Client: How does a binder cover a greasy patch while also satisfying an exposed strand edge and a polar rim? The target is a MaoC-like domain-containing protein from Actinomycetota.

Target: MEIGISAEHSAVVSADIITAYAQLSGDHNPIHEDAEYAANTRFGHPVAHGMLVAGYVQTALTKLVAPGGVSTSYQFDLLAPAFEGAAITAHAVCAQLDPVAHRAMFAITVVDDTTRKQLISGSAVVAFPKGEK

Starting minibinder: SEFNFKGMPPPLKEVRTRRSSPTDPFVEIELIAEDGRTLRLRVPAEMAEDTRRDFVRVLERLQ

Consultant: All structures and binding effects here are computed, not measured. Binder strand 3 pairs with the target backbone from Thr72 to Leu78, while the binder's helix and N-terminal loop surround target Met51. Mutations are always in the binder, made on the reference, meaning the best design so far.

Client: What about Ser1 to Glu with Arg37 to Pro?

Consultant: Predicted binding is greatly reduced, with no reliable pose. Terminal Ser1 has no steady contact, whereas Arg37 in strand 3 touches target Thr72. Proline lacks a backbone NH and may distort that strand.

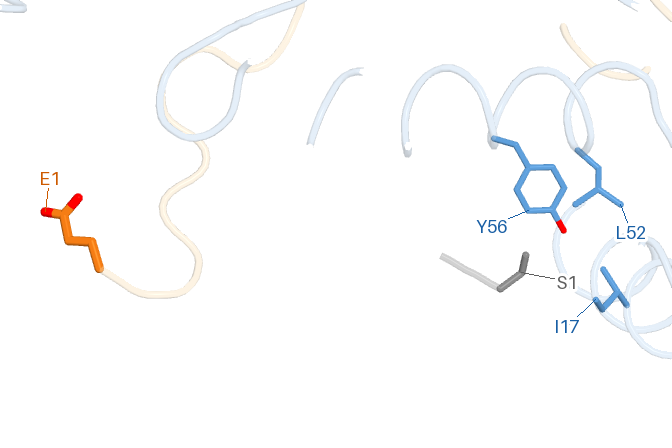
Ser1 to Glu near target Ile17, Leu52 and Tyr56, with the old side chain gray, the new orange and target residues blue. Dashes in these pictures mark polar contacts in a single prediction; some don't hold up in repeat predictions, and the text doesn't count them.

Client: Leu39 to Gly with Arg61 to Lys?

Consultant: Computed binding goes down sharply, leaving the pose uncertain. Leu39 in strand 3 rests against target Tyr74 and Phe76, and Arg61, beyond the helix, against target Ser25. Glycine probably sacrifices both packing and strand rigidity.

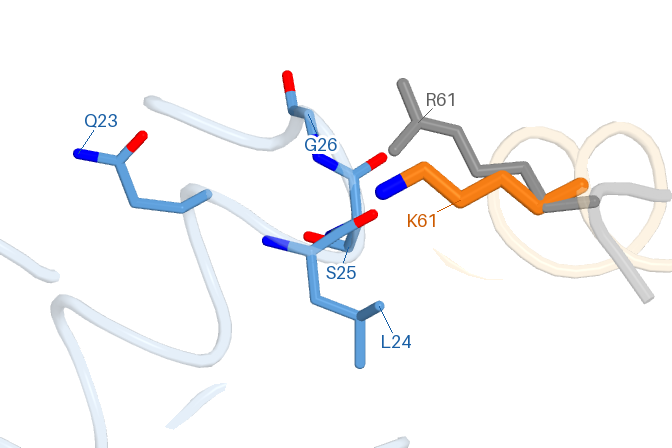
Arg61 to Lys near target Leu24, Ser25 and Gly26.

Client: Ser1 to Asn, Glu2 to Thr and Leu39 to Phe?

Consultant: They greatly reduce predicted binding. Only Leu39 has steady contacts beforehand, but without a dependable new pose, phenylalanine cannot be singled out.

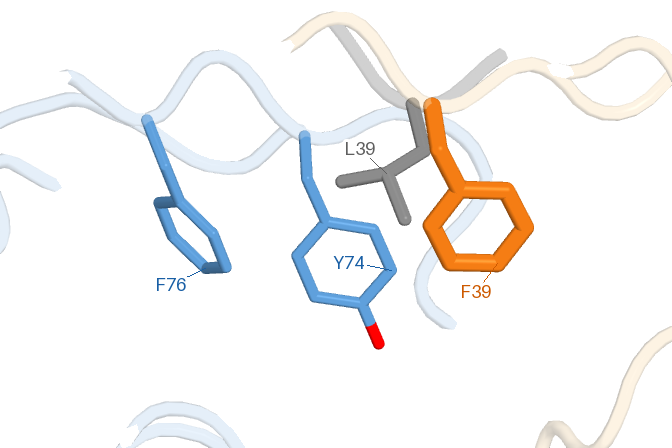
Leu39 to Phe beside target Tyr74 and Phe76.

Client: Asn4 to Lys with Arg61 to Trp?

Consultant: Computed binding goes far down, and no clear pose emerges. Loop residue Asn4 only grazes target Gln58 and Thr62. Bulky tryptophan may suit the rim at target Ser25 poorly.

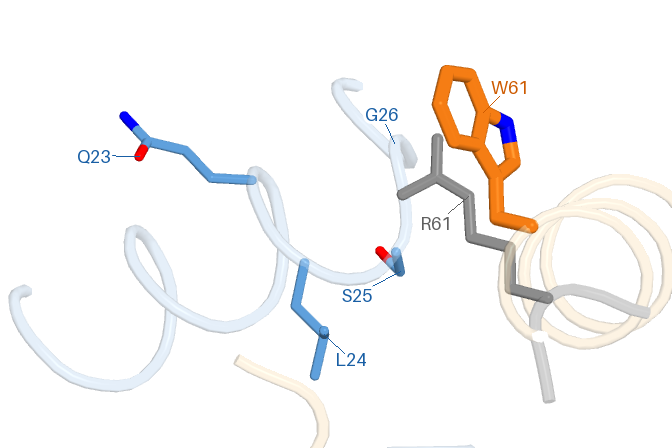
Arg61 to Trp near target Leu24, Ser25 and Gly26.

Client: Leu39 to Phe with Arg57 to Ser?

Consultant: Predicted binding is reduced. The binder shifts, and Phe39 trades target Phe76 for Met51. Helical Arg57 hydrogen-bonds to the backbone of target Gly26, which the shorter serine scarcely reaches. Either change could matter.

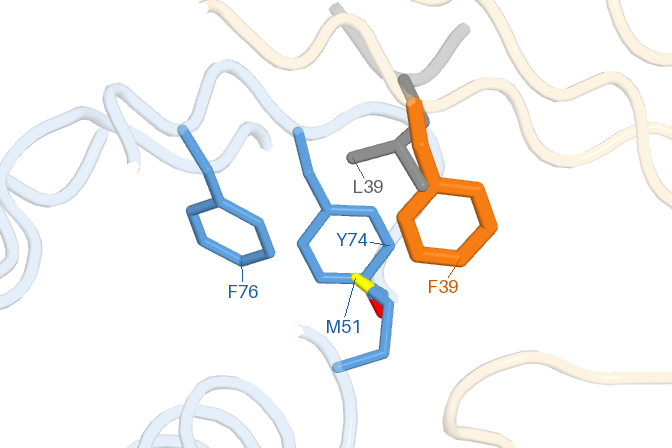
Leu39 to Phe among target Met51, Tyr74 and Phe76.

Client: Leu39 to Glu with Arg57 to Glu?

Consultant: Computed binding goes down steeply, without a trustworthy pose. One carboxylate would face aromatic rings and the other target Asp27, both plausibly unfavorable.

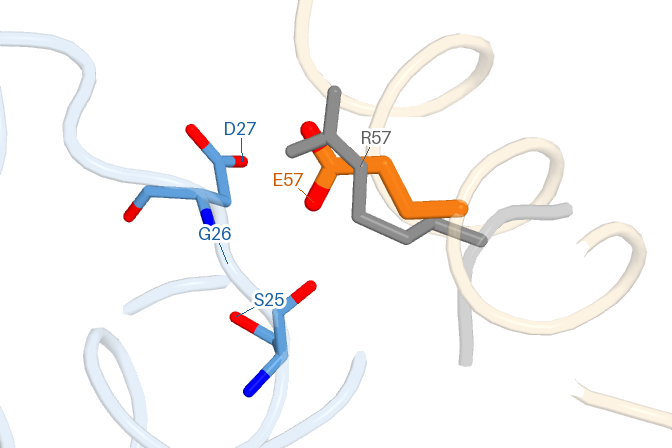
Arg57 to Glu near target Ser25, Gly26 and Asp27.

Client: Met8 to Glu with Thr38 to Ser?

Consultant: Predicted binding is much reduced, and placement is uncertain. Loop residue Met8 touches target Tyr74, where charge may be costly. Thr38 pairs through its backbone with target Thr72 and Tyr74, and serine generally favors strands less.

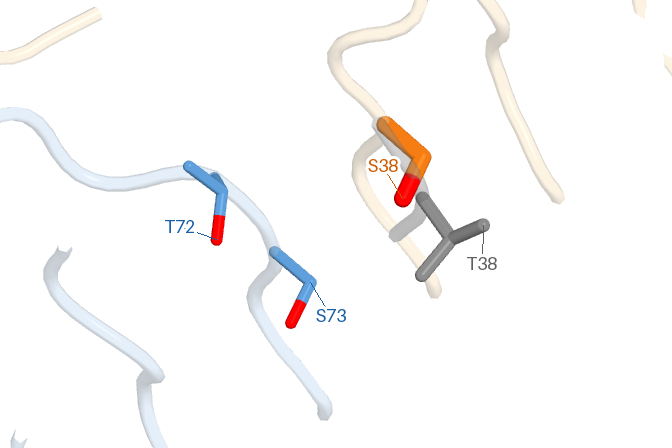
Thr38 to Ser beside target Thr72 and Ser73.

Client: Arg37 to Thr with Thr38 to Tyr?

Consultant: The pair sends computed binding far down, with no settled pose. Both replacements usually suit strands, so the old contacts around target Thr72 don't explain this.

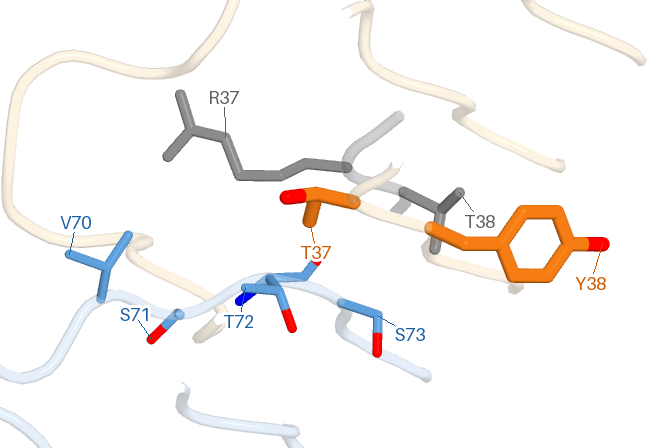
Arg37 to Thr and Thr38 to Tyr along target Val70 through Ser73.

Client: Thr38 to Ile with Asp50 to Thr?

Consultant: Predicted binding is strongly reduced, and the pose unresolved. Helical Asp50 sits near the like charge of target Asp27 but hydrogen-bonds to target Asn29. That bond may outweigh the repulsion, though the strand mutation could also be responsible.

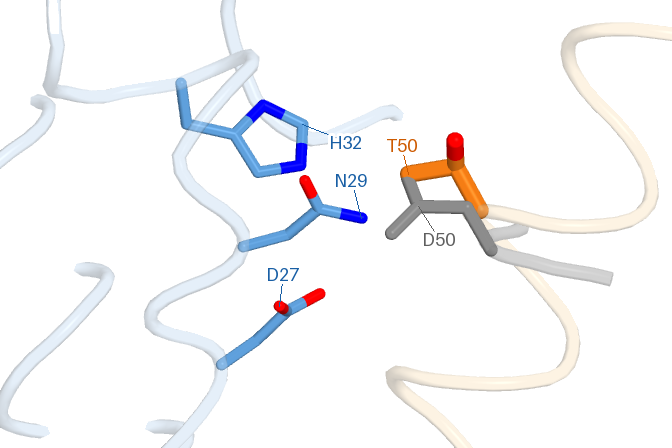
Asp50 to Thr near target Asp27, Asn29 and His32.

Client: Met8 to Phe with Leu39 to Ile?

Consultant: Predicted binding is improved, and this design becomes the reference. Phe8 keeps target Tyr74 and adds Met51, while Ile39 retains target Tyr74 and Phe76. Binder Asn4 gains a hydrogen bond to target Thr62, although binder Arg42 loses its salt bridge to target Asp77. The ring may cover the greasy patch better and branched isoleucine may steady the strand, but their effects aren't separated.

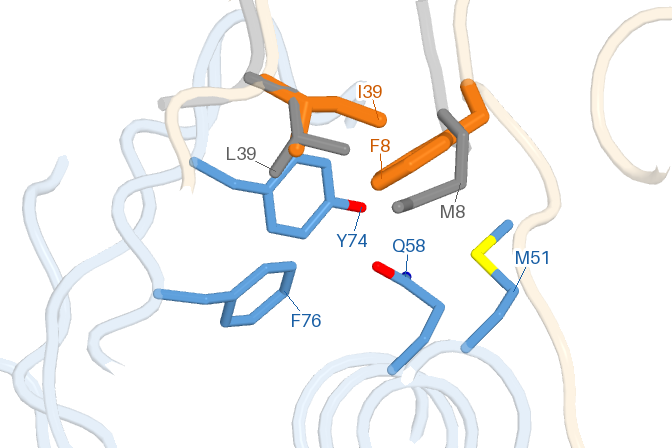
Met8 to Phe and Leu39 to Ile with target Met51, Gln58, Tyr74 and Phe76.

Client: Phe5 to Val, Phe8 to Val and Phe55 to Pro?

Consultant: Computed binding goes down heavily, with no credible pose. All three rings touch target Met51. Valines probably cover less from the loop, and proline may disrupt the helix.

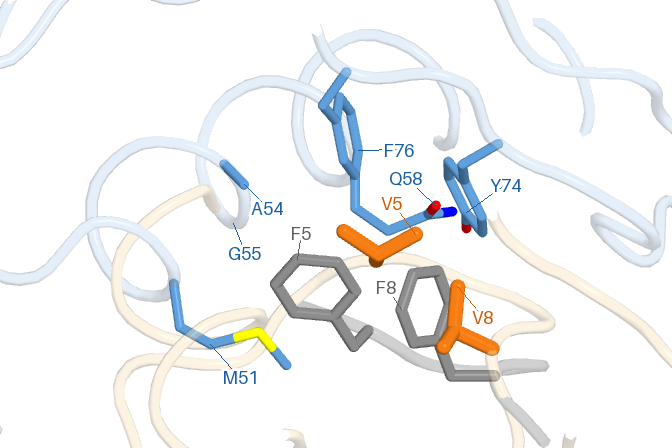
Phe5 to Val and Phe8 to Val near target Met51, Ala54 and Tyr74.

Client: Arg40 to Thr with Leu41 to Trp?

Consultant: Predicted binding is greatly reduced, and docking is uncertain. In strand 3, Arg40 pairs with target Tyr74 and Phe76 and lies against Gln75, while Leu41 meets target Phe76. Tryptophan might crowd this pairing.

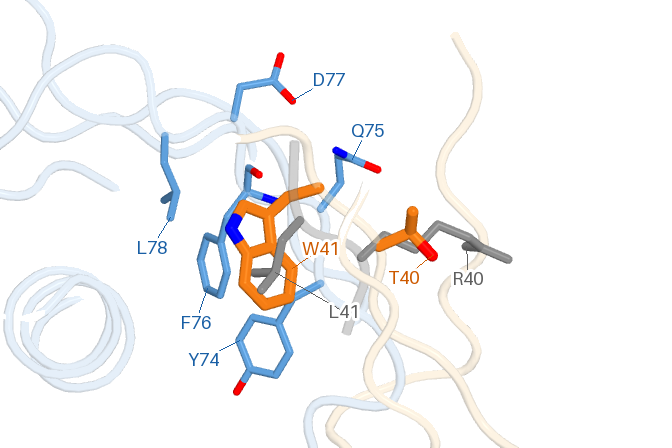
Arg40 to Thr and Leu41 to Trp along target Tyr74 through Leu78.

Client: Glu34 to Lys with Leu62 to Gln?

Consultant: Computed binding goes far down. Neither loop position has steady target contacts before or after, so the cause seems indirect. The pose shifts, separating binder Phe5 from target Met51 and binder Val43 from target Leu78.

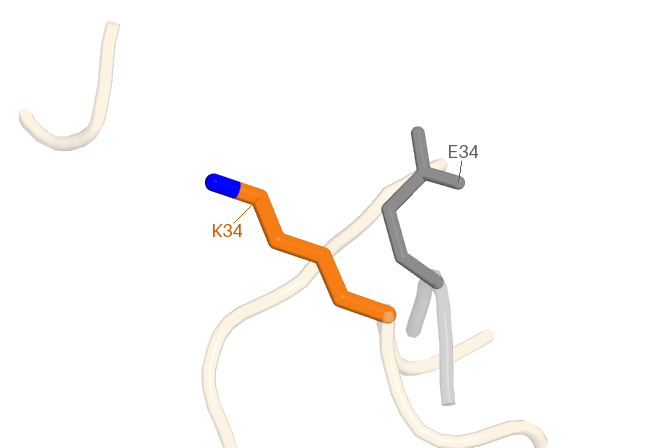
Glu34 to Lys, with no target residue close enough to draw.

Client: Phe3 to Val, Phe8 to Glu and Val58 to Pro?

Consultant: Together they sharply reduce predicted binding, leaving no reliable pose. Loop residue Phe3 touches target Tyr21 and Leu52, while Phe8 and helical Val58 meet target Met51. Lost bulk, buried charge and helix distortion could each contribute.

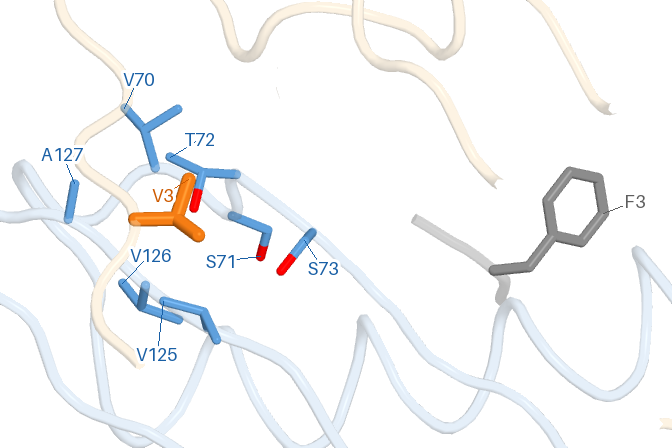
Phe3 to Val, overlaid on the earlier pose, with target Val70, Thr72 and Val126.

Client: Phe8 to Tyr, Arg37 to Leu and Arg57 to Gln?

Consultant: Computed binding goes down. Tyr8 loses steady contact, perhaps because its hydroxyl resists burial. Leu37 touches target Thr72 and Tyr74 instead of Val70 and Thr72. Gln57 reaches target Asp27 but lacks the bond to Gly26.

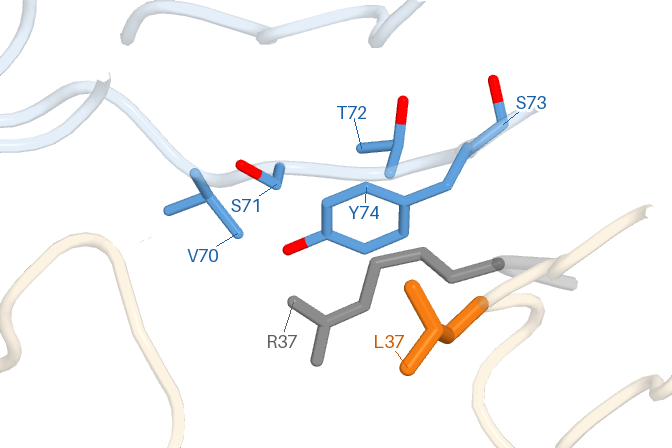
Arg37 to Leu along target Val70 through Tyr74.

Client: Arg57 to Gly with Val58 to Pro?

Consultant: Predicted binding is much reduced. Gly57 loses target Ser25 and Gly26, and Pro58 merely brushes target Ser25. The pose shifts and binder Asp50 and Asp54 lose hydrogen bonds, suggesting a destabilized helix.

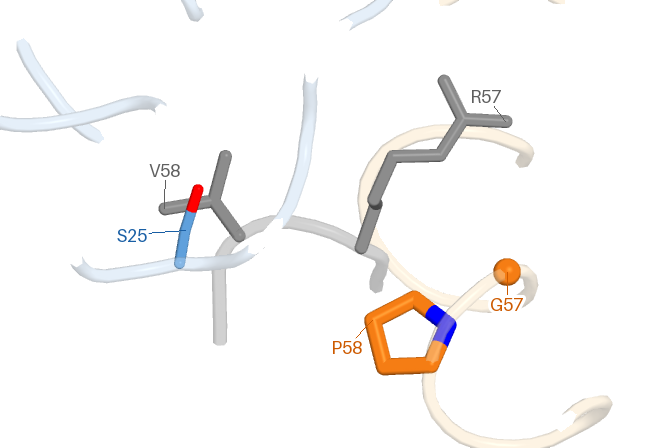
Arg57 to Gly and Val58 to Pro near target Ser25.

Client: Pro10 to Ser, Glu34 to Lys and Leu62 to Gln?

Consultant: Computed binding goes up greatly, and all three enter the reference. None of these loop positions steadily touches the target, before or after. The latter two reduce predicted binding as a pair, so Ser10 makes the difference in this background, perhaps by letting the loop resettle. Binder Phe3, Phe5 and Phe8 gain target Ile17, Leu24 and Gln58 respectively, although Ile39 loses target Phe76.

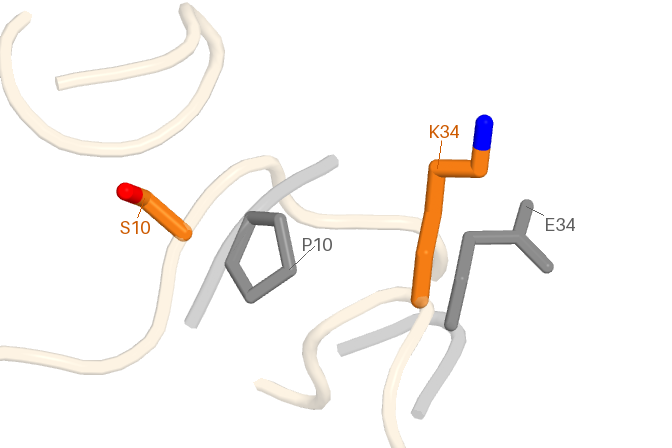
Pro10 to Ser and Glu34 to Lys, with no target residue close enough to draw.

Client: Glu2 to Tyr with Pro44 to Phe?

Consultant: Predicted binding is greatly reduced, with no dependable pose. In the reference, Glu2 lies against target Tyr56 and makes a backbone hydrogen bond to target Thr59. Pro44 in strand 3 only skims target Leu78 and Leu79. Either ring might be hard to accommodate.

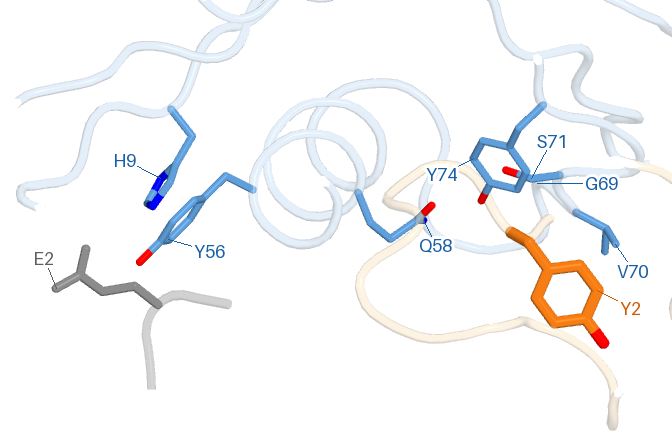
Glu2 to Tyr near target Tyr56, Gln58 and Val70.

Client: Which design is best overall?

Consultant: The one carrying Met8 to Phe, Pro10 to Ser, Glu34 to Lys, Leu39 to Ile and Leu62 to Gln. Its predicted binding is greatly improved over the start, and its interface is confidently modelled.

Final design: SEFNFKGFPSPLKEVRTRRSSPTDPFVEIELIAKDGRTIRLRVPAEMAEDTRRDFVRVLERQQ

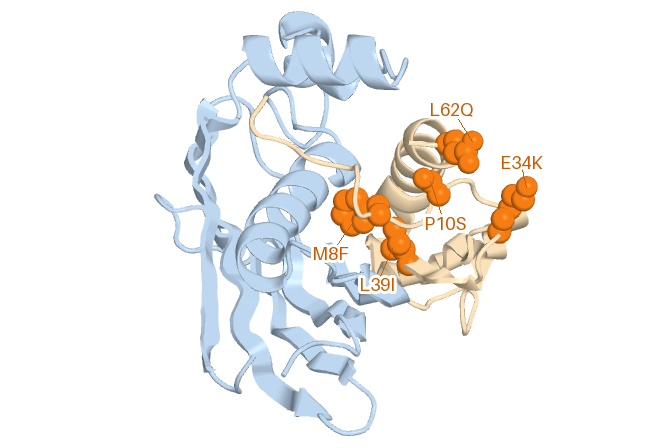
The final complex, with the target pale blue, the binder pale orange and mutated side chains as orange spheres.

Client: What does this target want?

Consultant: The predictions favor phenylalanines at binder positions 3, 5, 8 and 55, plus Val58, over the hydrophobic surface around target Met51. They favor a regular strand pairing through binder Thr38, Arg40 and Arg42, with aliphatic side chains at 39 and 41. Polar anchors remain: binder Glu46 to target Arg42, Asp50 to target Asn29, Asp54 to target Tyr21, and Arg57 to target Gly26. Serine at binder position 10 seems to help indirectly.

Because mutations come in groups, the cautions are inferences: avoid proline or glycine within the contacting strand and helix, charge against the greasy patch, shortening Arg57, and extra bulk at the rim.